Antibody variants against a hydrogenase maturation factor

The starting design was an antibody Fv with this sequence: VH: QVQLVQSGAEVKKPGASVKVSCKASGYNFISSAINWVRQATGQGLEWMGWIIIKLKIAGYAQKFQGRVTMTRNTSISTAYMELSSLRSEDTAVYYCARLESPGDWGYFAYWGQGTTVTVSS VL: QSVLTQPPSVSAAPGQKVTISCSGSSSNIGRFDVSWYQQLPGTAPKLLIYDDNKRPSGIPDRFSGSKSGTSATLGITGLQTGDEADYYCGTLDIRSVNGEVFGGGTKLTVL

Its target was a hydrogenase maturation factor, or possibly one domain of it: MEKMYSYKGFEVTVKLLDVRAVSSEFTYGPPVGYVAEARICTAEPRRPIGVPIRLVAEGNRVFGTIDDALAAGFGAAQHAIDDRAAP

The two are predicted to dock like this:
């Protein structure tokens, strides 16, 4: 699962990494949660900013839904971009 | 006047956990991130992870994934790093550190004084 | 096992110049800005150089940084006994996730 966003002239890609229980080795079973990975690029020319950011919720918890994971990844990217753009 | 003040030294047995605190002052704690870096005796620096304070989200180095937990309490401007299942190789000085500049997260302008953690049987 | 390679030690006399190298690859130094940290004995690291060649406020201009290709260099002129410390380079590596990689450190001895 991957989603692209625009923010302050940067492109943000948030990729979700499925997390499965150890006893849950089924090929098609739903994951128990998600880890978010954000990547930031400039738009023109397209160049990566920093390295991929891999994120979990506070207390080392995985995100319970796709929407929560995507929001976290995008929020972390916005934080990084805002720090870069601060006056 | 940015300051990061860490909790005192800890002695732990193998298999235990340790939780180190880092109290921040002199800047807007909520809008920042806190990083954790450790240094074993006679060794170099090793980045462990970070926590984005406002968002309550953390990222960990792969080596520590599953053993490290980073949390914070905004009411007292304090970040925490907890390392579980301790081994003798975890004996190190643990630092909290803060980035200076927006944009790239590649350098640490402000460091806590360090917390020595000794793991011995 | 450092991604970035530094000499283990360098030495020079007071008043002299020394350089400390930091060798990496196209995935790190060749792509990202380099920082340098000074760690005096018994203290926390201190930022010395950022963005390859910039000094924070309070760092004297006898400390300098440069980068060429996949290598970075810290230069120290007018060596003083108080410069005796460990020095670390740091940067990002595109193959890593969530953080900075450091060199193994260089011990500077001022004889």
């Amino acid at each position: 699962m991957e989603k692209m966003y625009s923010y302050k002239g940067f492109e943000v890609t948030v990729k979700l990494l499925d997390v499965r229980a150890v006893s849950s080795e089924f090929t098609y079973g739903p994951p128990v949660g998600y880890v978010a990975e954000a990547r930031i690029c400039t738009a023109e020319p397209r160049r990566p900013i920093g390295v991929p950011i891999r994120l979990v919720a506070e207390g080392n918890r995985v995100f319970g839904t796709i929407d929560d994971a995507l929001a976290a990844g995008f929020g972390a990217a916005q934080h990084a971009i805002d720090d870069r753009a601060a006056p | 006047q940015v300051q990061l003040v860490q909790s005192g030294a800890e002695v732990k047995k193998p298999g235990a956990s340790v939780k180190v605190s880092c109290k921040a002052s002199g800047y807007n704690f909520i809008s920042s991130a806190i990083n954790w870096v450790r240094q074993a005796t006679g060794q170099g620096l090793e980045w462990m992870g970070w926590i984005i304070i406002k968002l309550k989200i953390a990222g960990y180095a792969q080596k520590f994934q599953g053993r490290v937990t980073m949390t914070r309490n905004t009411s007292i401007s304090t970040a925490y790093m907890e390392l579980s299942s301790l081994r003798s190789e975890d004996t190190a000085v643990y630092y909290c550190a803060r980035l200076e500049s927006p944009g790239d997260w590649g350098y640490f302008a402000y460091w806590g004084q360090g917390t020595t953690v000794t793991v011995s049987s | 096992q450092s991604v970035l390679t530094q000499p283990p030690s360098v030495s020079a006399a007071p008043g002299q110049k020394v350089t400390i190298s930091c060798s990496g690859s196209s995935s790190n130094i060749g792509r990202f800005d380099v920082s340098w940290y000074q760690q005096l004995p018994g203290t926390a690291p201190k930022l010395l150089i950022y963005d390859d060649n910039k000094r924070p406020s309070g760092i004297p201009d006898r400390f300098s940084g440069s980068k060429s290709g996949t290598s970075a260099t810290l230069g120290i002129t007018g060596l003083q006994t108080g410069d005796e410390a460990d020095y670390y380079c740091g940067t990002l590596d595109i193959r890593s996730v969530n953080g900075e990689v450091f060199g193994g450190g260089t011990k500077l001895t001022v004889l």

All structures and binding outcomes here were computed, not measured. HC and LC mark the antibody's heavy and light chains, each numbered sequentially.

CDR-H2 lay along a target strand, making backbone hydrogen bonds to target Val56 and Glu58, while its side chains reached the helix bearing target Ala76 and His79. The neighbouring HC framework met target Glu58 through Asn60. CDR-H3 touched target Gly50, Ala80 and Asp83, and the LC loops covered target Gly50 through Arg54. Each variant was compared with the template, the best design up to that point.

1. LC Gly99 to Lys lengthened a CDR-L3 residue that grazed target Val51. The variant ranked about the same and was not kept. Lysine made equally little contact, suggesting that it had room but no partner.

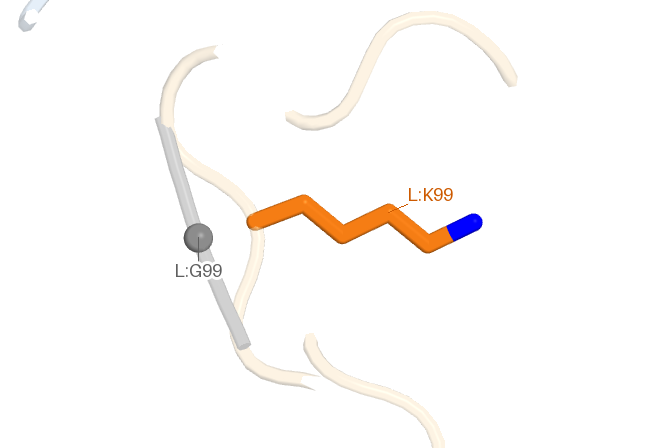
LC Gly99 to Lys, with the old residue in gray and the new in orange; target residues, blue in other close-ups, are too distant to appear. Here and below, any dashes link polar atoms that lie close in one sampled model; the text goes by what most predictions agree on, which may be fewer bonds.

2. HC Trp105 to Ser removed a CDR-H3 ring that rested on target Gly50 and Ala80. It ranked worse, and the complex could not be modelled reliably. Serine was probably too small and polar to replace the ring's packing.

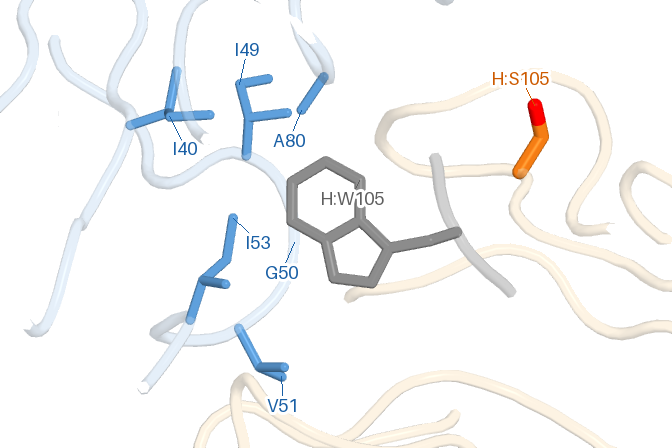
HC Trp105 to Ser, overlaid on the template pose near target Gly50, Ile53 and Ala80.

3. HC Trp105 to Asp exchanged the same ring, with its contacts to target Gly50 and Ala80, for an acid. This also ranked worse, with no dependable pose. A short, charged side chain likely suited that nonpolar surface poorly.

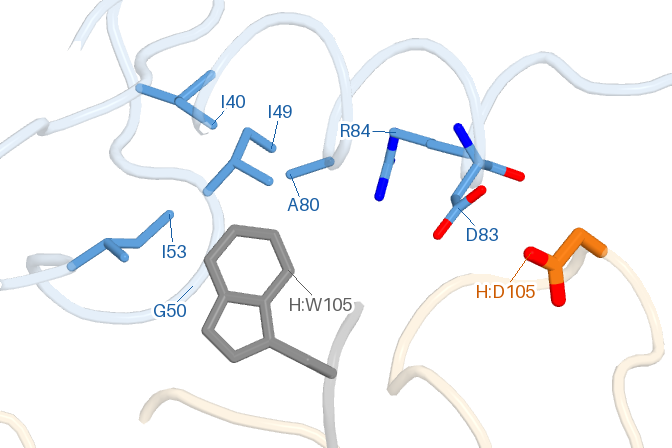
HC Trp105 to Asp, overlaid on the template pose near target Ile53, Ala80 and Asp83.

4. HC Ser32 to Met enlarged a CDR-H1 residue that only brushed target His79. The result ranked worse. Its placement on the target was uncertain, and serine's faint contact did not explain the loss.

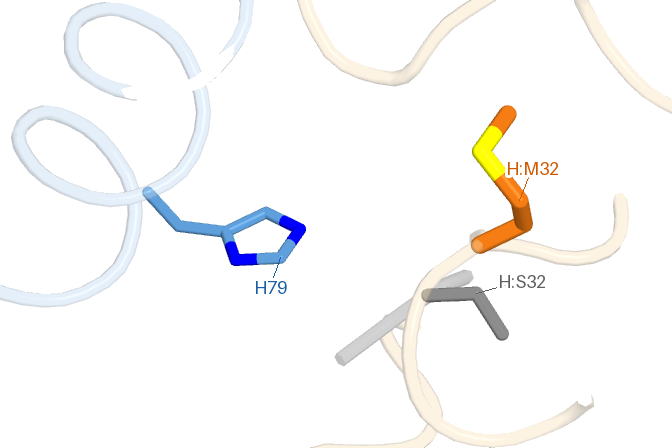
HC Ser32 to Met beside target His79.

5. HC Gly59 to Asn came with LC Ser96 to Pro. The glycine had lightly touched target Arg54 and Leu55, and the serine target Val51 and Pro52. Together they ranked worse and gave no trustworthy pose. Losing glycine or adding proline can restrict a backbone, so either might have been responsible.

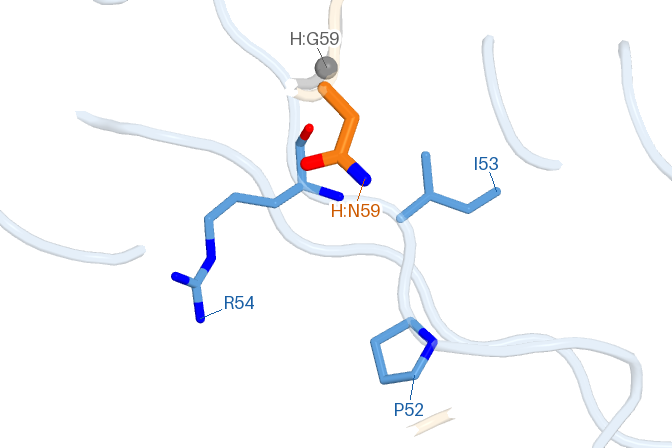
HC Gly59 to Asn, overlaid on the template pose near target Pro52, Ile53 and Arg54.

6. LC Asn98 to Phe replaced a CDR-L3 residue that hydrogen-bonded to the backbone of target Pro52 and Arg54 and lay against target Ile53 and Arg54. The variant ranked worse and could not be placed with confidence. Phenylalanine's side chain cannot make asparagine's hydrogen bonds, and its bulk may have disturbed the backbone pairing.

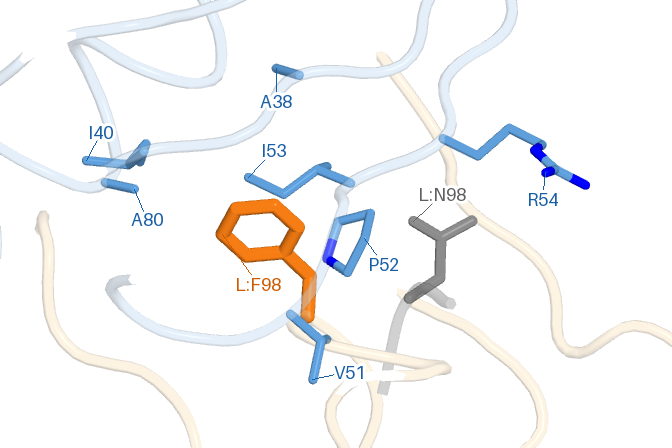
LC Asn98 to Phe, overlaid on the template pose near target Pro52, Ile53 and Arg54.

7. HC Lys56 to Arg was paired with HC Pro102 to Arg. The lysine had packing and a backbone hydrogen bond with target Glu58, while the proline touched target Ala86. The pair ranked better and became the template. HC Arg56 added a salt bridge to target Glu58, despite the nearby positive charge of target Arg61. HC Arg102 met target Pro87 and hydrogen-bonded to its backbone, and the HC Gly103 backbone bonded to target Arg84. These polar contacts plausibly helped, but neither substitution was tested alone.

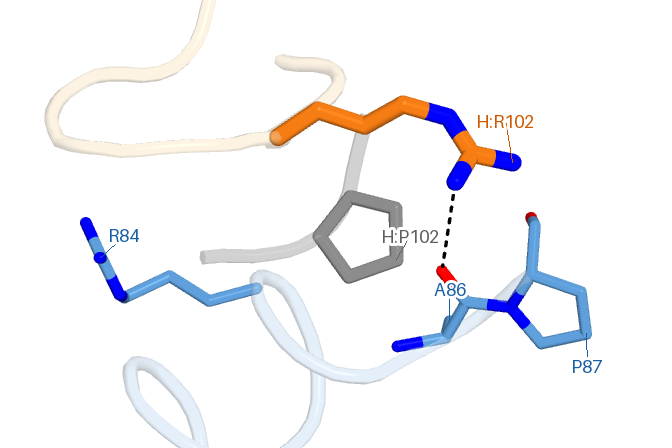
HC Pro102 to Arg near target Arg84, Ala86 and Pro87, with the old binder overlaid on the new pose.

8. HC Ile57 to Val trimmed a CDR-H2 side chain lying among target Leu55, Phe63, Ala72 and Ala76. It ranked better and was carried forward. Valine retained only the target Phe63 contact. Meanwhile HC Trp105 gained packing against target Gly50, Ile53 and Ala80, and LC Asn98 lost its contact with target Ile53. The smaller residue may have let the antibody settle more favorably.

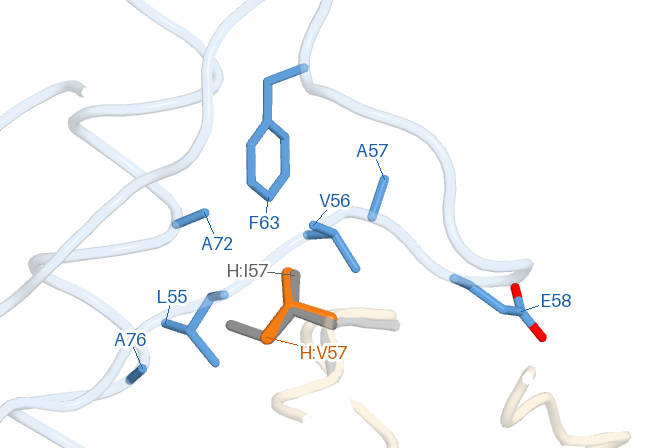
HC Ile57 to Val among target Leu55, Phe63, Ala72 and Ala76.

9. HC Ala58 to Ile added bulk where the antibody's backbone paired with target Val56. This ranked worse. The hydrogen bond survived and isoleucine packed against that valine, but HC Thr69 lost touch with target Asn60. The branched side chain may have displaced the adjacent framework.

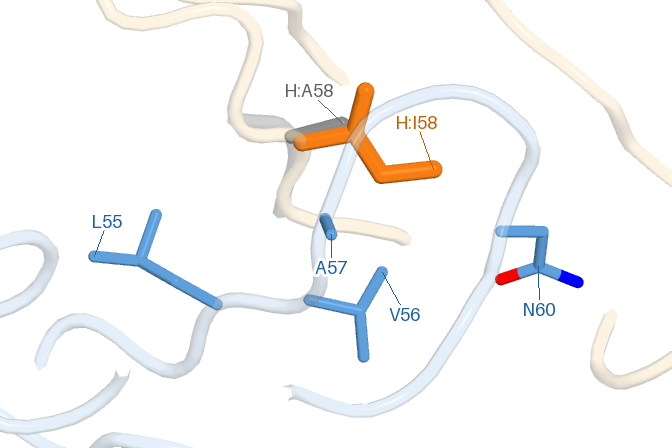
HC Ala58 to Ile beside target Val56, Ala57 and Asn60.

10. HC Ser101 to Tyr put a ring at a CDR-H3 position touching target Asp83. The ranking hardly moved, and the template stayed. Tyrosine lay against target Ala80 and Asp83, with backbone hydrogen bonds to target Asp83 and Arg84. Why these additions brought no benefit was unclear.

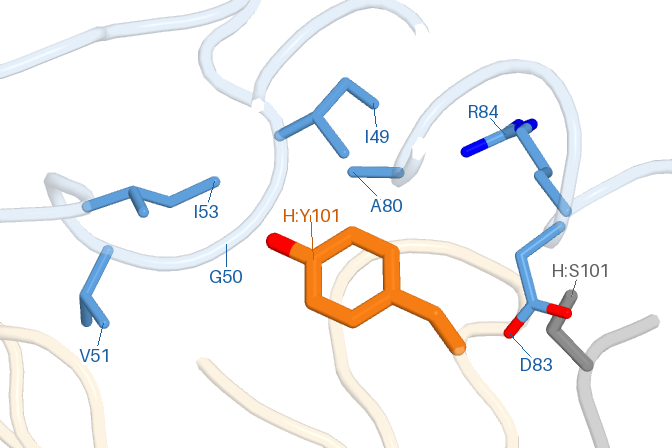
HC Ser101 to Tyr with target Ala80, Asp83 and Arg84.

11. LC Arg31 to Lys altered a CDR-L1 residue with no lasting target contact. It ranked about level with the template and was set aside. Lysine also stayed clear of the target, which probably explained the tie, although HC Leu55 picked up a contact with target Ala76.

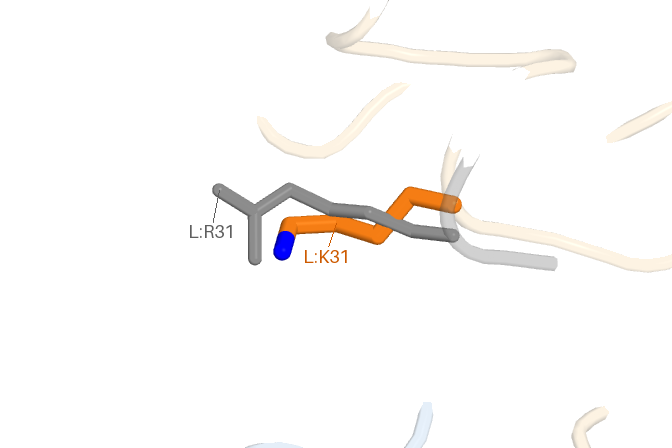
LC Arg31 to Lys, with no target residue near enough to draw.

12. HC Ala58 to Tyr was combined with LC Arg31 to Leu. The alanine had paired with the backbone of target Val56, while the arginine had no steady partner. The combination ranked worse. Tyrosine spread over target Val56 through Glu58, but HC Arg56 and Arg72 lost their backbone hydrogen bonds to target Glu58, and HC Thr69 again left target Asn60. LC Leu31 stayed off the target. Crowding at HC position 58 seemed the likelier cause, though tyrosine was not tested alone.

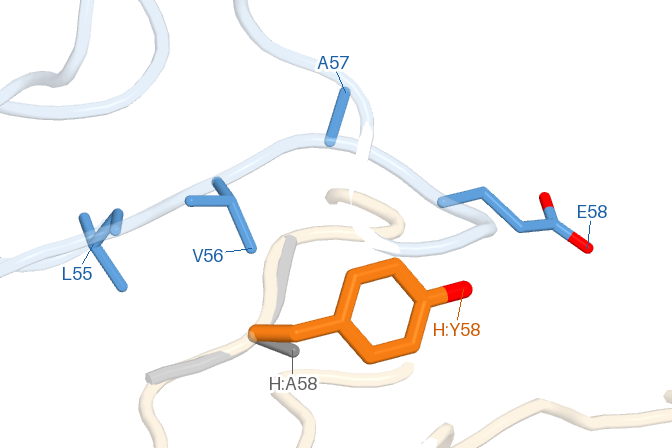
HC Ala58 to Tyr along target Leu55, Val56, Ala57 and Glu58.

13. HC Gly103 to Val changed a residue whose backbone bonded to target Arg84. The variant ranked much the same and was not adopted. Valine touched target Ala80 instead, while HC Ser101 lost its packing with target Asp83, as did HC Trp105 with target Ile53. Gains and losses may have cancelled.

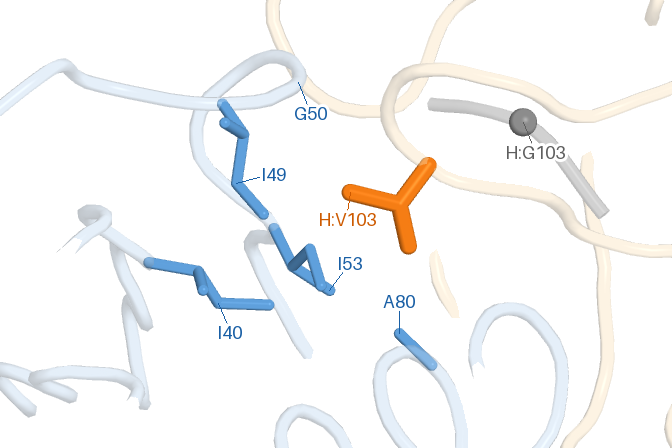
HC Gly103 to Val near target Ile53 and Ala80, with the old binder overlaid on the new pose.

14. HC Asp104 to Leu replaced an acid salt-bridged to target Arg84 with a nonpolar residue of similar size. It ranked far better and became the template. Leucine nestled against target Ile53, His79 and Ala80. HC Ser101 gained a hydrogen bond to target Asp83, and the HC Arg102 backbone gained one to target His79. Covering the nonpolar surface between strand and helix was probably worth more than the salt bridge.

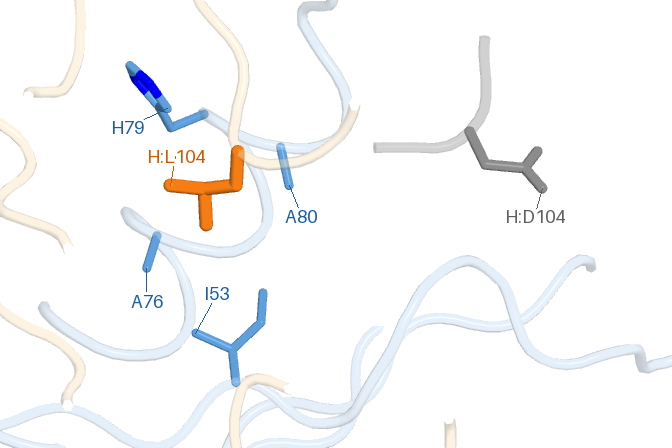
HC Asp104 to Leu near target Ile53, His79 and Ala80, with the old binder overlaid on the new pose.

15. HC Trp105 to Asn removed a ring that now touched target Ile40, Ile49, Gly50, Val51, Ile53 and Ala80. The variant ranked far worse. Asparagine found no stable contact, and HC Leu104 lost target Ile53. As with serine and aspartate, a small polar residue apparently could not cover this hydrophobic patch.

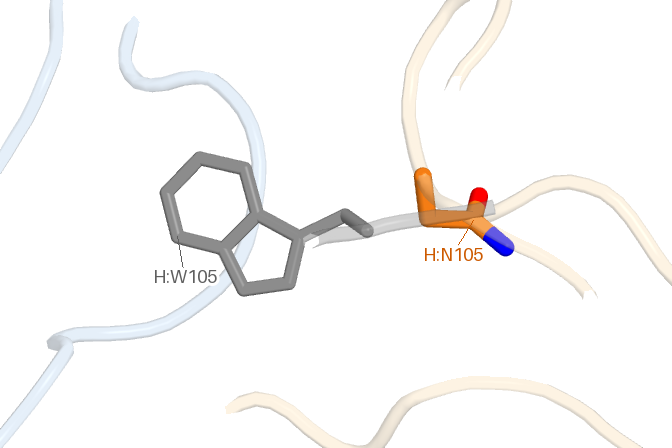
HC Trp105 to Asn, with the old binder overlaid on the new pose and no target residue near enough to draw.

16. HC Ser32 to Ile returned to the position that skimmed target His79. It ranked about even, leaving the template unchanged. Isoleucine made no persistent contact, and HC Arg102 lost its bond to target His79. The contacts did not explain why isoleucine was tolerated when methionine, on an earlier template, was not.

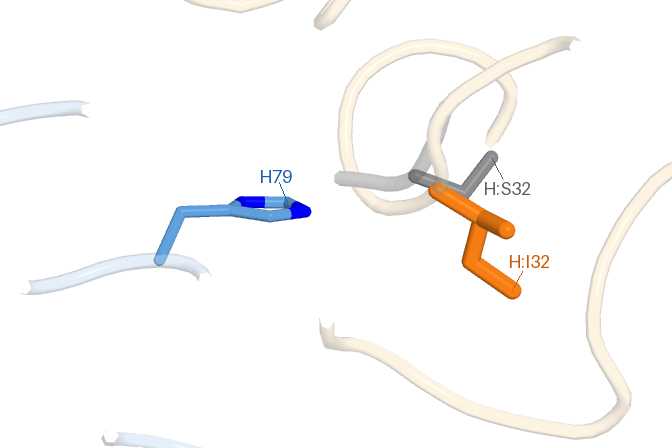
HC Ser32 to Ile beside target His79.

17. HC Ser101 to Ile accompanied HC Trp105 to Asn. The serine had hydrogen-bonded to target Asp83, and the tryptophan had covered the patch around target Ile49 and Ile53. This pair ranked far worse. Isoleucine touched target Ala80, Asp83 and Arg84, but asparagine stayed disengaged and HC Leu104 lost target Ile53 and His79. Removing tryptophan was likely the main cause, since that alone had produced a large drop.

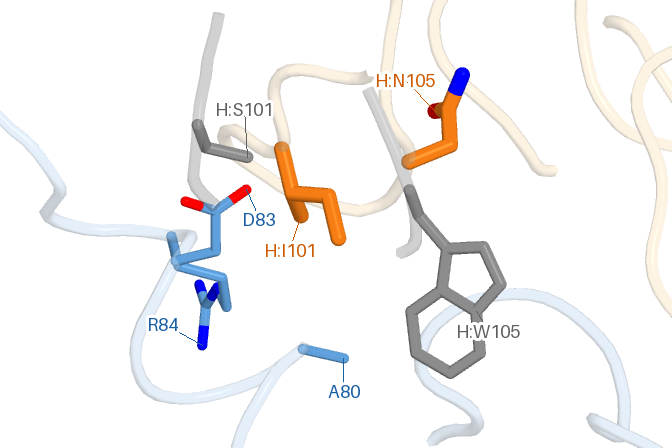
HC Ser101 to Ile and Trp105 to Asn near target Ala80, Asp83 and Arg84, with the old binder overlaid on the new pose.

18. HC Leu104 to Thr was made with LC Gly99 to Met. The leucine had rested on target Ile53, His79 and Ala80, while the glycine grazed target Val51. The result ranked far worse. Threonine only brushed target Arg84, methionine remained peripheral, and the hydrogen bonds from HC Ser101 and Arg102 disappeared. Lost leucine packing was the more plausible cause, although the substitutions were not separated.

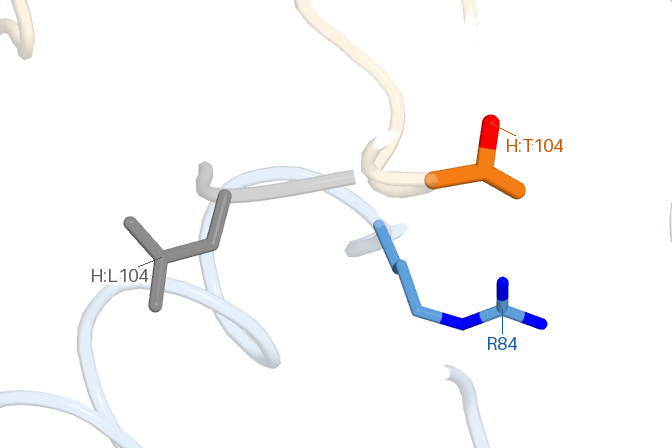
HC Leu104 to Thr near target Arg84, with the old binder overlaid on the new pose.

The best design was variant 14, which ranked far better than the start and had a confidently predicted interface. It carried HC Lys56 to Arg, Ile57 to Val, Pro102 to Arg and Asp104 to Leu.

Its sequence was: VH: QVQLVQSGAEVKKPGASVKVSCKASGYNFISSAINWVRQATGQGLEWMGWIIIKLRVAGYAQKFQGRVTMTRNTSISTAYMELSSLRSEDTAVYYCARLESRGLWGYFAYWGQGTTVTVSS VL: QSVLTQPPSVSAAPGQKVTISCSGSSSNIGRFDVSWYQQLPGTAPKLLIYDDNKRPSGIPDRFSGSKSGTSATLGITGLQTGDEADYYCGTLDIRSVNGEVFGGGTKLTVL

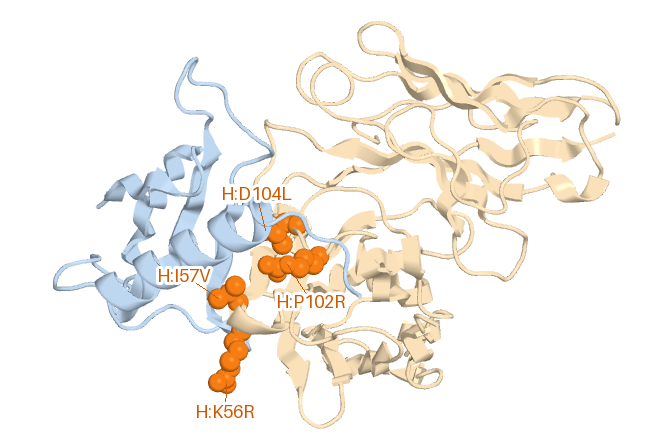
The final complex, with the target pale blue, the binder pale orange and the substituted side chains as orange spheres.

Above all, the predictions favored hydrophobic cover from CDR-H3: leucine at HC 104 against target Ile53, His79 and Ala80, and tryptophan at HC 105 over the adjoining patch around target Ile40 and Ile49. Small polar or acidic residues ranked worse at both positions.

Along the target strand, they favored backbone pairing by CDR-H2 with compact side chains, valine at HC 57 and alanine at HC 58. Arginines at HC 56, facing target Glu58, and HC 102 were favored as a pair. At LC 98, asparagine bonded to the target backbone was preferred over an aromatic ring.

The predictions argued against bulk at HC 58, methionine at HC 32, and the combination of HC Asn59 with LC Pro96. Larger residues at HC 101 and 103 made new contacts without improving the ranking, so added contact alone was a poor guide to predicted binding.